Scientist: The target is a polymerase beta nucleotidyltransferase domain-containing protein from unclassified Theionarchaea: MYGSLPHFLGALLCSYHENVFNTLRLMSSGVEMDIHDIVKALNPFEAVHSIMWFGSSVRGEATEDSDIDICIIEEPGYTLKLKEKLRIIRELPEKVDVSFFHDLPLNIRQEVLQEGEIIYTKGNYYVYTLIKETDFEMVKYRRMQEEYHKEVMKRVKKRLATRR

The starting binder is a nanobody, numbered sequentially rather than by an antibody scheme: QVQLQESGGGLVQAGGSLRLSCTVSGRTLENFLLGWFRQAAGKGREFVAAMNWGDDSTYHTDSVKGRFTISKDSAKNTMYLQMNSLKPEDTAVYYCAHTIVLIGITDESYYDNWGQGTQVTVSS

In silico complex, binder last:
């Protein structure tokens, strides 16, 4: 459904946004903090460039027991130390599962950017840059995995051919 | 701190047009939502229209779709609401509102900064 960021922002945001928003409000019944509160708690941190909402809750697949998956995209050129990460995590309720974008595996970074919703950002340009970089790295990774798989299968075939 | 100034309200006959303005001043980010809400006498405040300043996407409530158009002038830091084919039920105080939260567009509780409002009165 979501393609490049320009298509995402222009074409689908209004309708999909409302459905996901309503799902989150039902899920967080009894929670002291909603998405607005999450953004307000986090935006004072200089290290926070963007906040992404992703995972099952954004897909409309969440239940009342599901965590809310939030990914912080770090300010470019800013190195988050563990102490700062802990300060950020402490601002949020336990139901909010916080990840930092550059700590994530490549496939999860791509999921965040392709399936997630931007709930706060200092600017679109850096996010576009990350989308392009992550997609390019995924193409390279998949090619390497395919080459590795072909080599393994070649060796399995060779071993089976020499067994009698 | 973000400050908002509305203008352009007034009295108009049904079928007429008005253009509201909302000028944004103070420190803000590149990406934020500006919304128009309205409150008729004795009623709650309701969403009318909004735009994402960063990407120019716009949203309208169903009752104004096709009649109201939202636009901006970046050089003047001003959002406009062009209201055409006005009806008596459009009579309300119209508020401009600002938020850095990029979802929950129709939820007034997500907007942190509000203008003072401008009265629109549509006579039958």
């Amino acid at each position: 459904m979501y393609g490049s960021l320009p298509h995402f922002l222009g074409a689908l945001l209004c309708s999909y946004h409302e459905n996901v928003f309503n799902t989150l409000r039902l899920m967080s019944s009894g929670v002291e903090m909603d998405i607005h509160d999450i953004v307000k708690a986090l935006n004072p941190f200089e290290a926070v460039h963007s906040i992404m909402w992703f995972g099952s809750s954004v897909r409309g697949e969440a239940t009342e027991d599901s965590d809310i998956d939030i990914c912080i995209i770090e300010e470019p050129g800013y190195t988050l130390k563990l102490k700062e990460k802990l300060r950020i995590i402490r601002e949020l309720p336990e139901k909010v599962d916080v990840s930092f974008f550059h700590d994530l595996p490549l496939n999860i970074r791509q999921e965040v950017l392709q399936e997630g919703e931007i709930i706060y950002t200092k600017g679109n340009y850096y996010v576009y840059t990350l989308i392009k970089e992550t997609d390019f790295e995924m193409v390279k990774y998949r090619r390497m995995q395919e080459e590795y798989h072909k080599e393994v299968m070649k060796r399995v075939k060779k071993r089976l051919a020499t067994r009698r | 701190q973000v400050q908002l100034q509305e203008s352009g309200g007034g009295l108009v006959q049904a079928g007429g047009s008005l253009r509201l303005s909302c000028t944004v001043s103070g420190r803000t980010l590149e990406n934020f939502l500006l919304g128009w809400f309205r409150q008729a006498a004795g009623k709650g405040r309701e969403f009318v229209a909004a735009m994402n300043w960063g990407d120019d996407s716009t949203y309208h409530t169903d009752s104004v779709k096709g009649r109201f158009t939202i636009s901006k002038d970046s050089a003047k830091n001003t959002m406009y609401l062009q209201m055409n084919s006005l009806k008596p039920e459009d009579t309300a105080v119209y508020y401009c509102a600002h938020t850095i939260v990029l979802i929950g567009i129709t939820d007034e509780s997500y907007y942190d900064n509000w203008g003072q409002g401008t009265q629109v009165t549509v006579s039958s």

How does it sit?

Colleague: All structures and binding outcomes here are computed, not measured. CDR3 makes most of the contacts. Its Ile100, Val101, Leu102 and Ile103 cover a largely hydrophobic target patch including Ile35, Val39, Trp53, Ile119 and Tyr120. Binder Tyr110 rests against target Phe21, Asp34 and His36, while binder Asp107 and Asp112 form salt bridges with target Arg25 and Lys40, respectively. CDR1 meets target Tyr120, Thr121 and Asn124, and CDR2 touches target Cys14.

Scientist: Does the I100W mutation enhance binding?

Colleague: No, it reduces predicted binding. Binder Ile100 fits against target Val39, Asn43 and Tyr120, whereas tryptophan keeps only Tyr120. The pose shifts, and the contacts with target Phe21 and Arg25 disappear. The ring may be too bulky here.

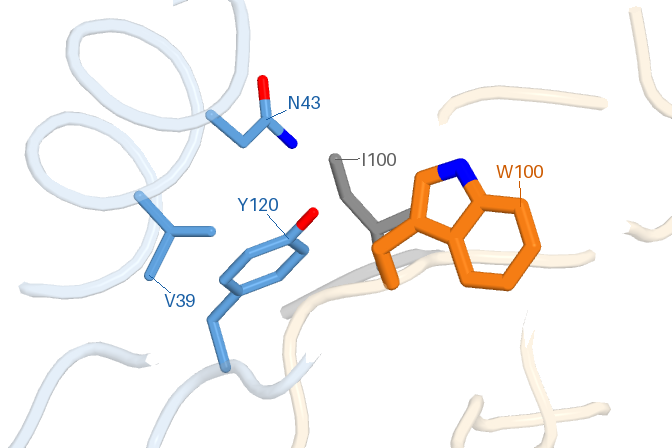
I100W, with the old side chain gray, the new one orange, and target Val39, Asn43 and Tyr120 blue. Each close-up shows one of several predicted models, with close polar atoms joined by dashes; the text goes by what most predictions agree on, which may be fewer bonds.

Scientist: True or false: Y59D with I100D strengthens binding.

Colleague: False; predicted binding is essentially unchanged. Binder position 59 loses target Cys14, and position 100 again keeps only target Tyr120. In the shifted pose, however, binder Leu29 reaches target Lys122 and binder Glu30 hydrogen-bonds to target Asn124, which may compensate. The starting design remains the parent.

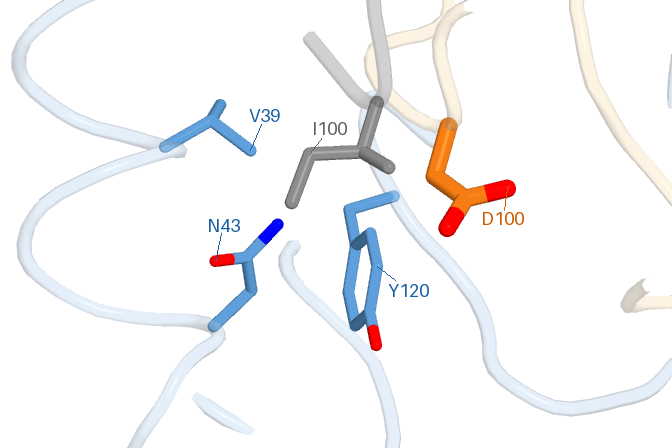
I100D beside target Val39, Asn43 and Tyr120.

Scientist: Would a D107R candidate bind any differently from the parent?

Colleague: Yes, more strongly in the prediction. Binder Asp107 pairs with target Arg25; arginine pairs with target Glu18 instead and still touches target Phe21. The surface offers both charges, and the longer side chain may reach its partner more comfortably. This candidate becomes the parent.

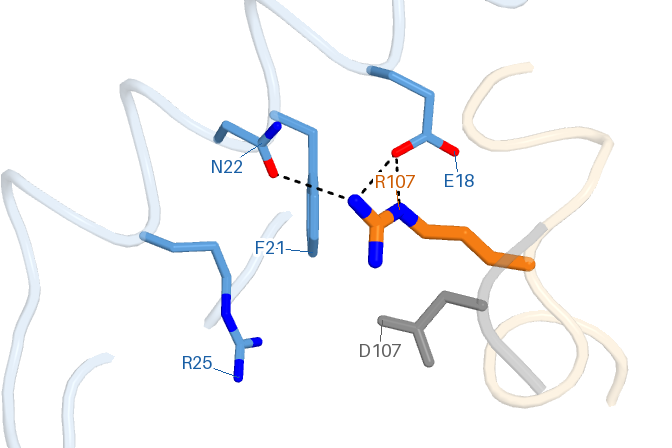
D107R with target Glu18, Phe21, Asn22 and Arg25.

Scientist: Is L29V worth synthesizing if my goal is tighter binding?

Colleague: Yes, likely worth it, as predicted binding improves. Valine keeps leucine's contact with target Tyr120 and adds target Lys122, whose backbone now hydrogen-bonds to that of binder Glu30. The shorter side chain may let CDR1 settle closer. L29V joins D107R in the parent.

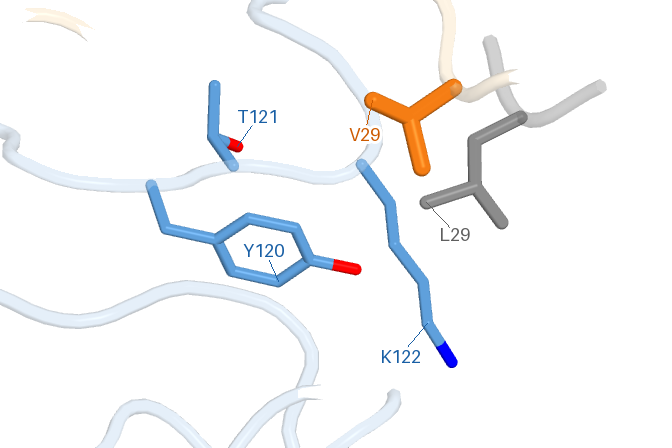
L29V beside target Tyr120, Thr121 and Lys122.

Scientist: Tell me plainly whether S109K with Y110T helps or harms.

Colleague: It harms predicted binding. Binder Ser109 only grazes target His36; lysine gains a salt bridge to target Asp34 but approaches the like-charged target Arg25. Threonine loses the parent tyrosine's hydrogen bond to target Asp34 and most of its packing. The pose moves, and binder Asp112 stops packing against target Lys40. Either mutation could be responsible.

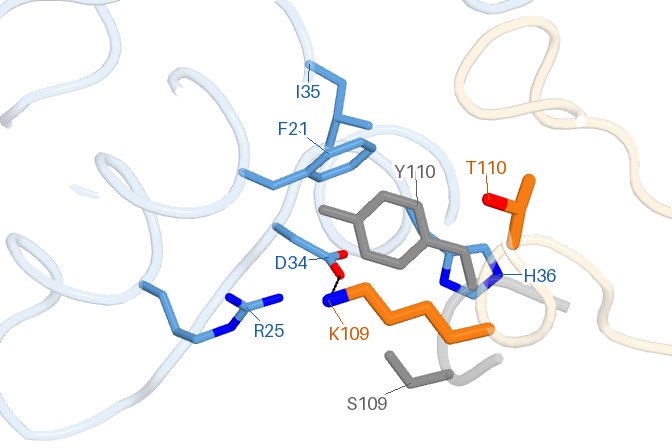
S109K and Y110T with target Phe21, Arg25, Asp34, Ile35 and His36.

Scientist: I'm thinking about T106P. Worth it?

Colleague: Not for binding; no change is expected. Binder Thr106 hydrogen-bonds to target Glu18, while proline has no hydroxyl and makes no lasting contact. That bond seems dispensable, and the parent stays.

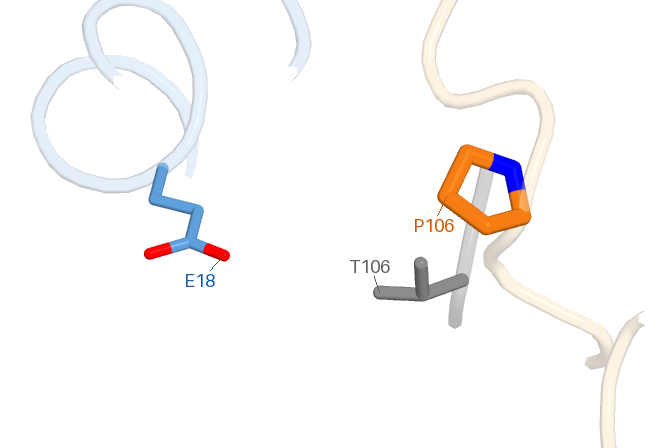
T106P near target Glu18.

Scientist: Does G54L with V101E enhance binding?

Colleague: No, predicted binding falls sharply. In the parent, binder Gly54 brushes target Asn124, and binder Val101 nestles against target His36 and Val39. The candidate cannot be placed reliably, so its contacts are unknown. Burying a charge where valine sits is a plausible cause, but the two mutations aren't separated.

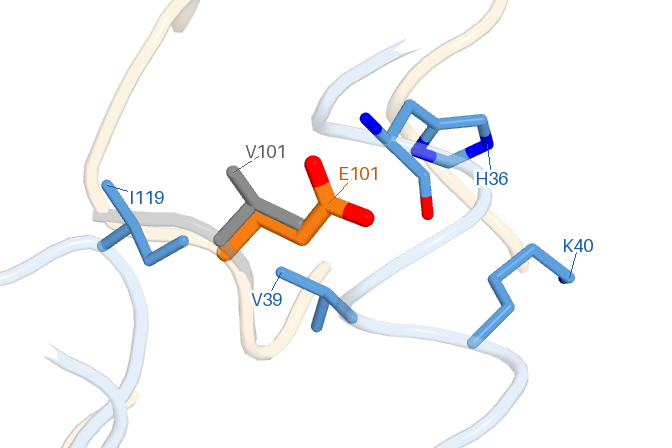
V101E with target His36, Val39, Lys40 and Ile119.

Scientist: True or false: Y59L strengthens binding.

Colleague: False; modelled binding gets weaker. The parent's Tyr59 lightly touches target Gly10, Leu13 and Cys14. Leucine holds none of them, and the pose shifts. Lost contact is an incomplete explanation, since the candidate carrying Y59D also loses contact here without a net cost.

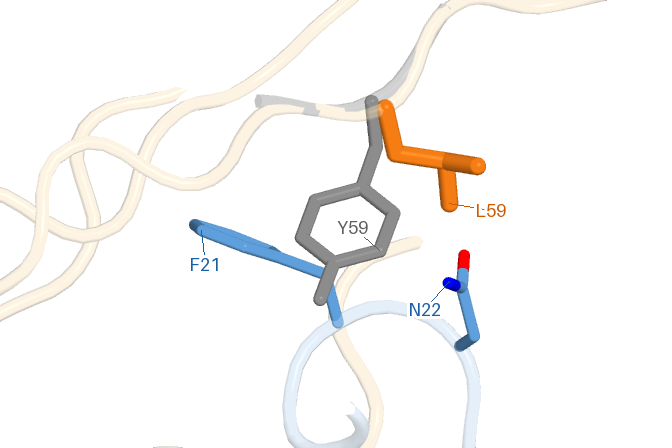
Y59L, with the old binder laid onto the new pose, and target Phe21 and Asn22.

Scientist: Would V101R bind any differently from the parent?

Colleague: Yes, far more weakly, according to the prediction. Valine's fit against target His36 and Val39 gives way to a complex with no dependable arrangement. Candidates with either charge here fare very poorly, suggesting that the site needs a compact, nonpolar side chain.

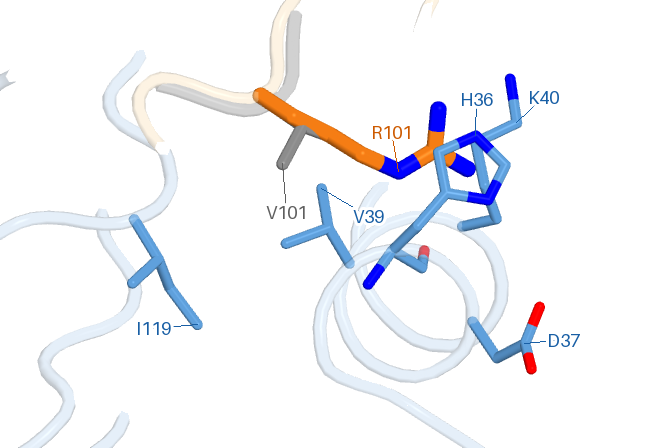
V101R laid onto the parent's pose, with target His36, Asp37, Val39, Lys40 and Ile119.

Scientist: Is S109Q worth making for tighter binding?

Colleague: No, it is predicted to bind worse. Serine and glutamine both just skim target His36. The pose shifts, but the contacts don't explain the loss.

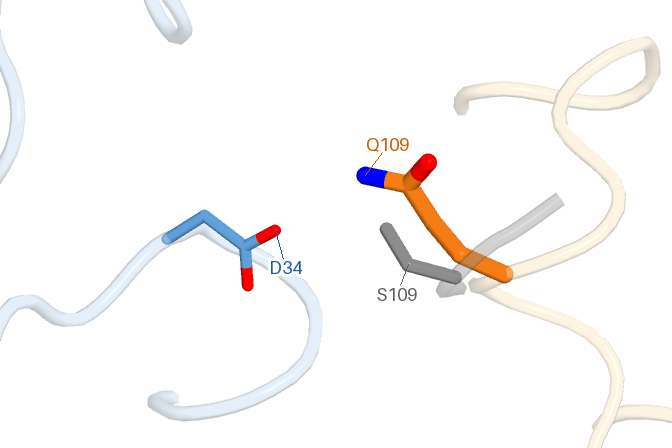
S109Q near target Asp34.

Scientist: Plainly, does Y110P help or harm?

Colleague: It greatly harms predicted binding. Proline still meets target His36 but gives up tyrosine's packing and hydrogen bond with target Asp34. Binder Asp112 also loses its hydrogen bond to target His36. Besides removing the aromatic ring, proline may constrain the loop unfavorably.

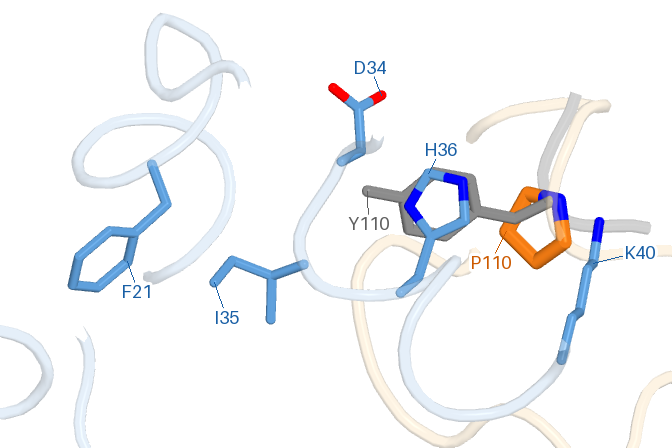
Y110P with target Phe21, Asp34, Ile35, His36 and Lys40.

Scientist: How about L33R? Worth it?

Colleague: Probably not; binding is predicted to fall steeply. Neither leucine nor arginine has a stable target contact, so the contacts offer no explanation. Binder Leu33 may instead support the shape of the binding loops.

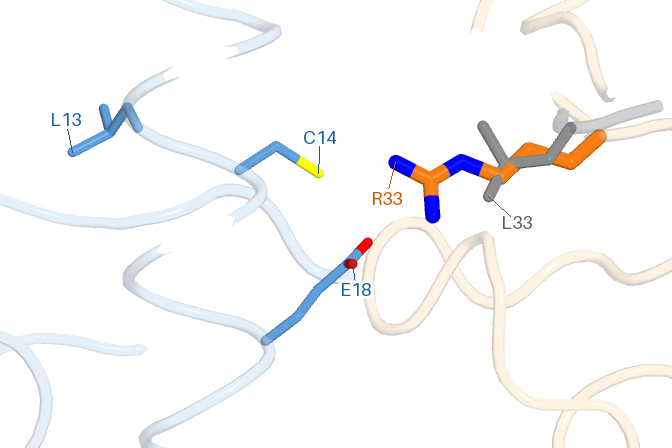
L33R with target Leu13, Cys14 and Glu18.

Scientist: Does T106S with S109K enhance binding?

Colleague: No, it reduces computed binding. Serine drops threonine's hydrogen bond to target Glu18, while binder position 109 trades a glancing touch on target His36 for a salt bridge with target Asp34. Since T106P loses the same hydrogen bond harmlessly, lysine is the likelier cause, though it isn't isolated.

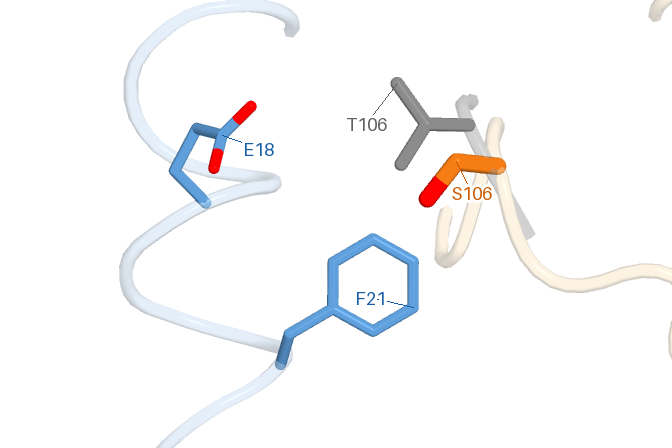
T106S near target Glu18 and Phe21.

Scientist: True or false: T106E with Y110G strengthens binding.

Colleague: False; binding is expected to weaken. Glutamate loses threonine's bond to target Glu18, and glycine keeps only a faint touch on target His36, abandoning target Asp34. The pose shifts too. This fits a need for the tyrosine, although both mutations may contribute.

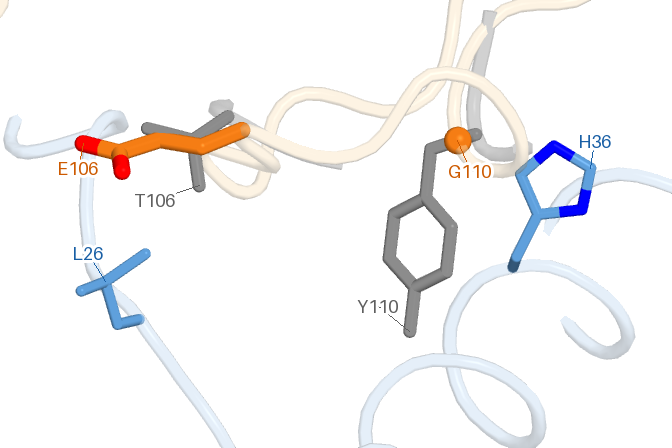
Y110G and T106E, with the old binder laid onto the new pose, and target Leu26 and His36.

Scientist: Would G104M change binding relative to the parent?

Colleague: No, essentially no difference is predicted. Glycine has no persistent target contact, whereas methionine reaches target Phe21. The cost of ordering a flexible side chain may offset the added packing. The parent keeps glycine.

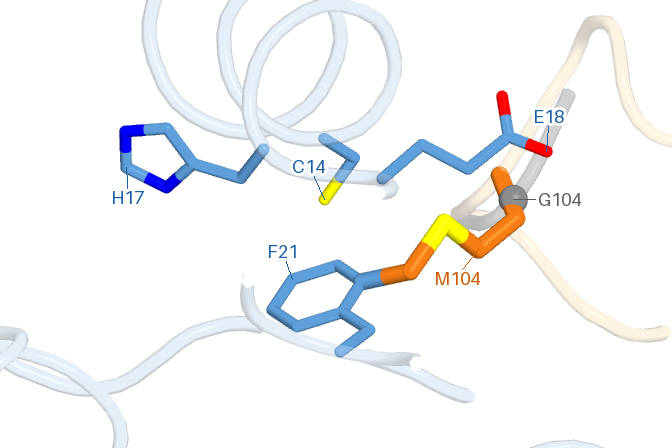
G104M with target Cys14, His17, Glu18 and Phe21.

Scientist: Is L33D worth synthesizing for tighter binding?

Colleague: No, the prediction is weaker binding. Aspartate, like leucine, doesn't engage the target, yet the pose moves and binder Glu30 loses contact with target Gly123. Taken with L33R, this suggests that either charge disturbs a hydrophobic support within the nanobody.

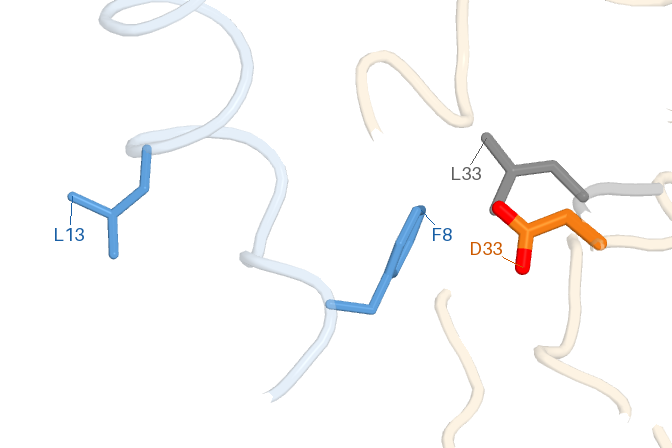
L33D with target Phe8 and Leu13.

Scientist: Tell me whether S57K with I105P helps or harms.

Colleague: It helps predicted binding. Binder position 57 has no firm target contact before or after, and proline gives up isoleucine's slight touch on target Leu13. The pose shifts, however, and binder Leu102 gains packing against target Ile118. Proline may favor a useful CDR3 shape, but neither mutation can take the credit alone. Both are carried forward.

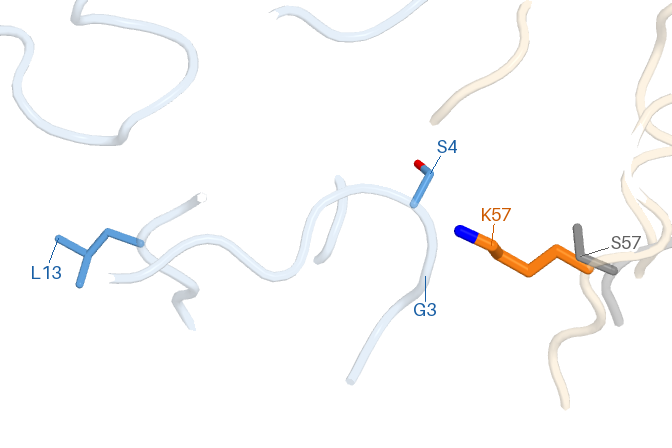
S57K with target Gly3, Ser4 and Leu13.

Scientist: Which design is best overall?

Colleague: The one carrying L29V, S57K, I105P and D107R. It is predicted to bind far better than the start, with a confidently modelled interface.

Its sequence is: QVQLQESGGGLVQAGGSLRLSCTVSGRTVENFLLGWFRQAAGKGREFVAAMNWGDDKTYHTDSVKGRFTISKDSAKNTMYLQMNSLKPEDTAVYYCAHTIVLIGPTRESYYDNWGQGTQVTVSS

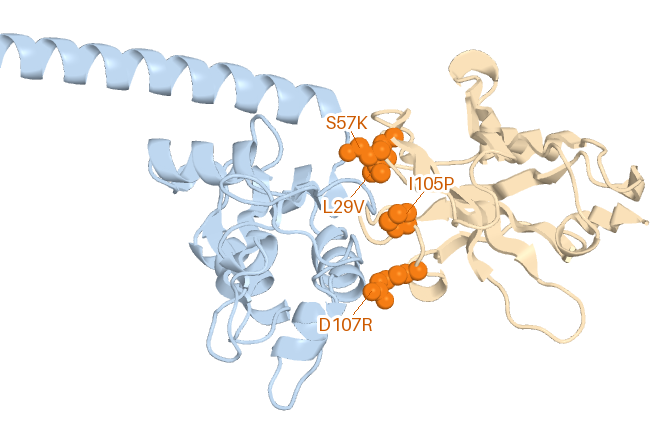
The final complex, with the target pale blue, the binder pale orange, and side chains that differ from the start as orange spheres.

Scientist: So what does this target want from a binder?

Colleague: The predictions favor an aliphatic CDR3 core. Binder Ile100 and Val101 together cover target His36, Val39, Asn43 and Tyr120. Binder Leu102 lies along the target strand from Ile118 to Tyr120, pairing backbones with target Ile119, and binder Ile103 meets target Ile35, Trp53 and Ile119. Beside that core, they favor aromatic binder Tyr110 against target Asp34 and His36, and acidic binder Asp112 against target His36 and Lys40. The case for positions 102, 103 and 112 rests on contacts alone.

In CDR1, they favor a compact valine at 29, with binder Glu30 bonding to the backbone of target Lys122 and binder Asn31 to target Asn124. They also favor arginine at binder 107, although its salt bridge isn't among the final contacts, and the binder pair Lys57 and Pro105, which seems to act indirectly.

On the binder, they argue against charge at 33 or 101, tryptophan at 100, leucine at 59, longer side chains at 109, and replacing Tyr110, especially with proline. An extra peripheral contact doesn't by itself improve predicted binding, so the favored designs preserve the hydrophobic core and the residues that appear to position it.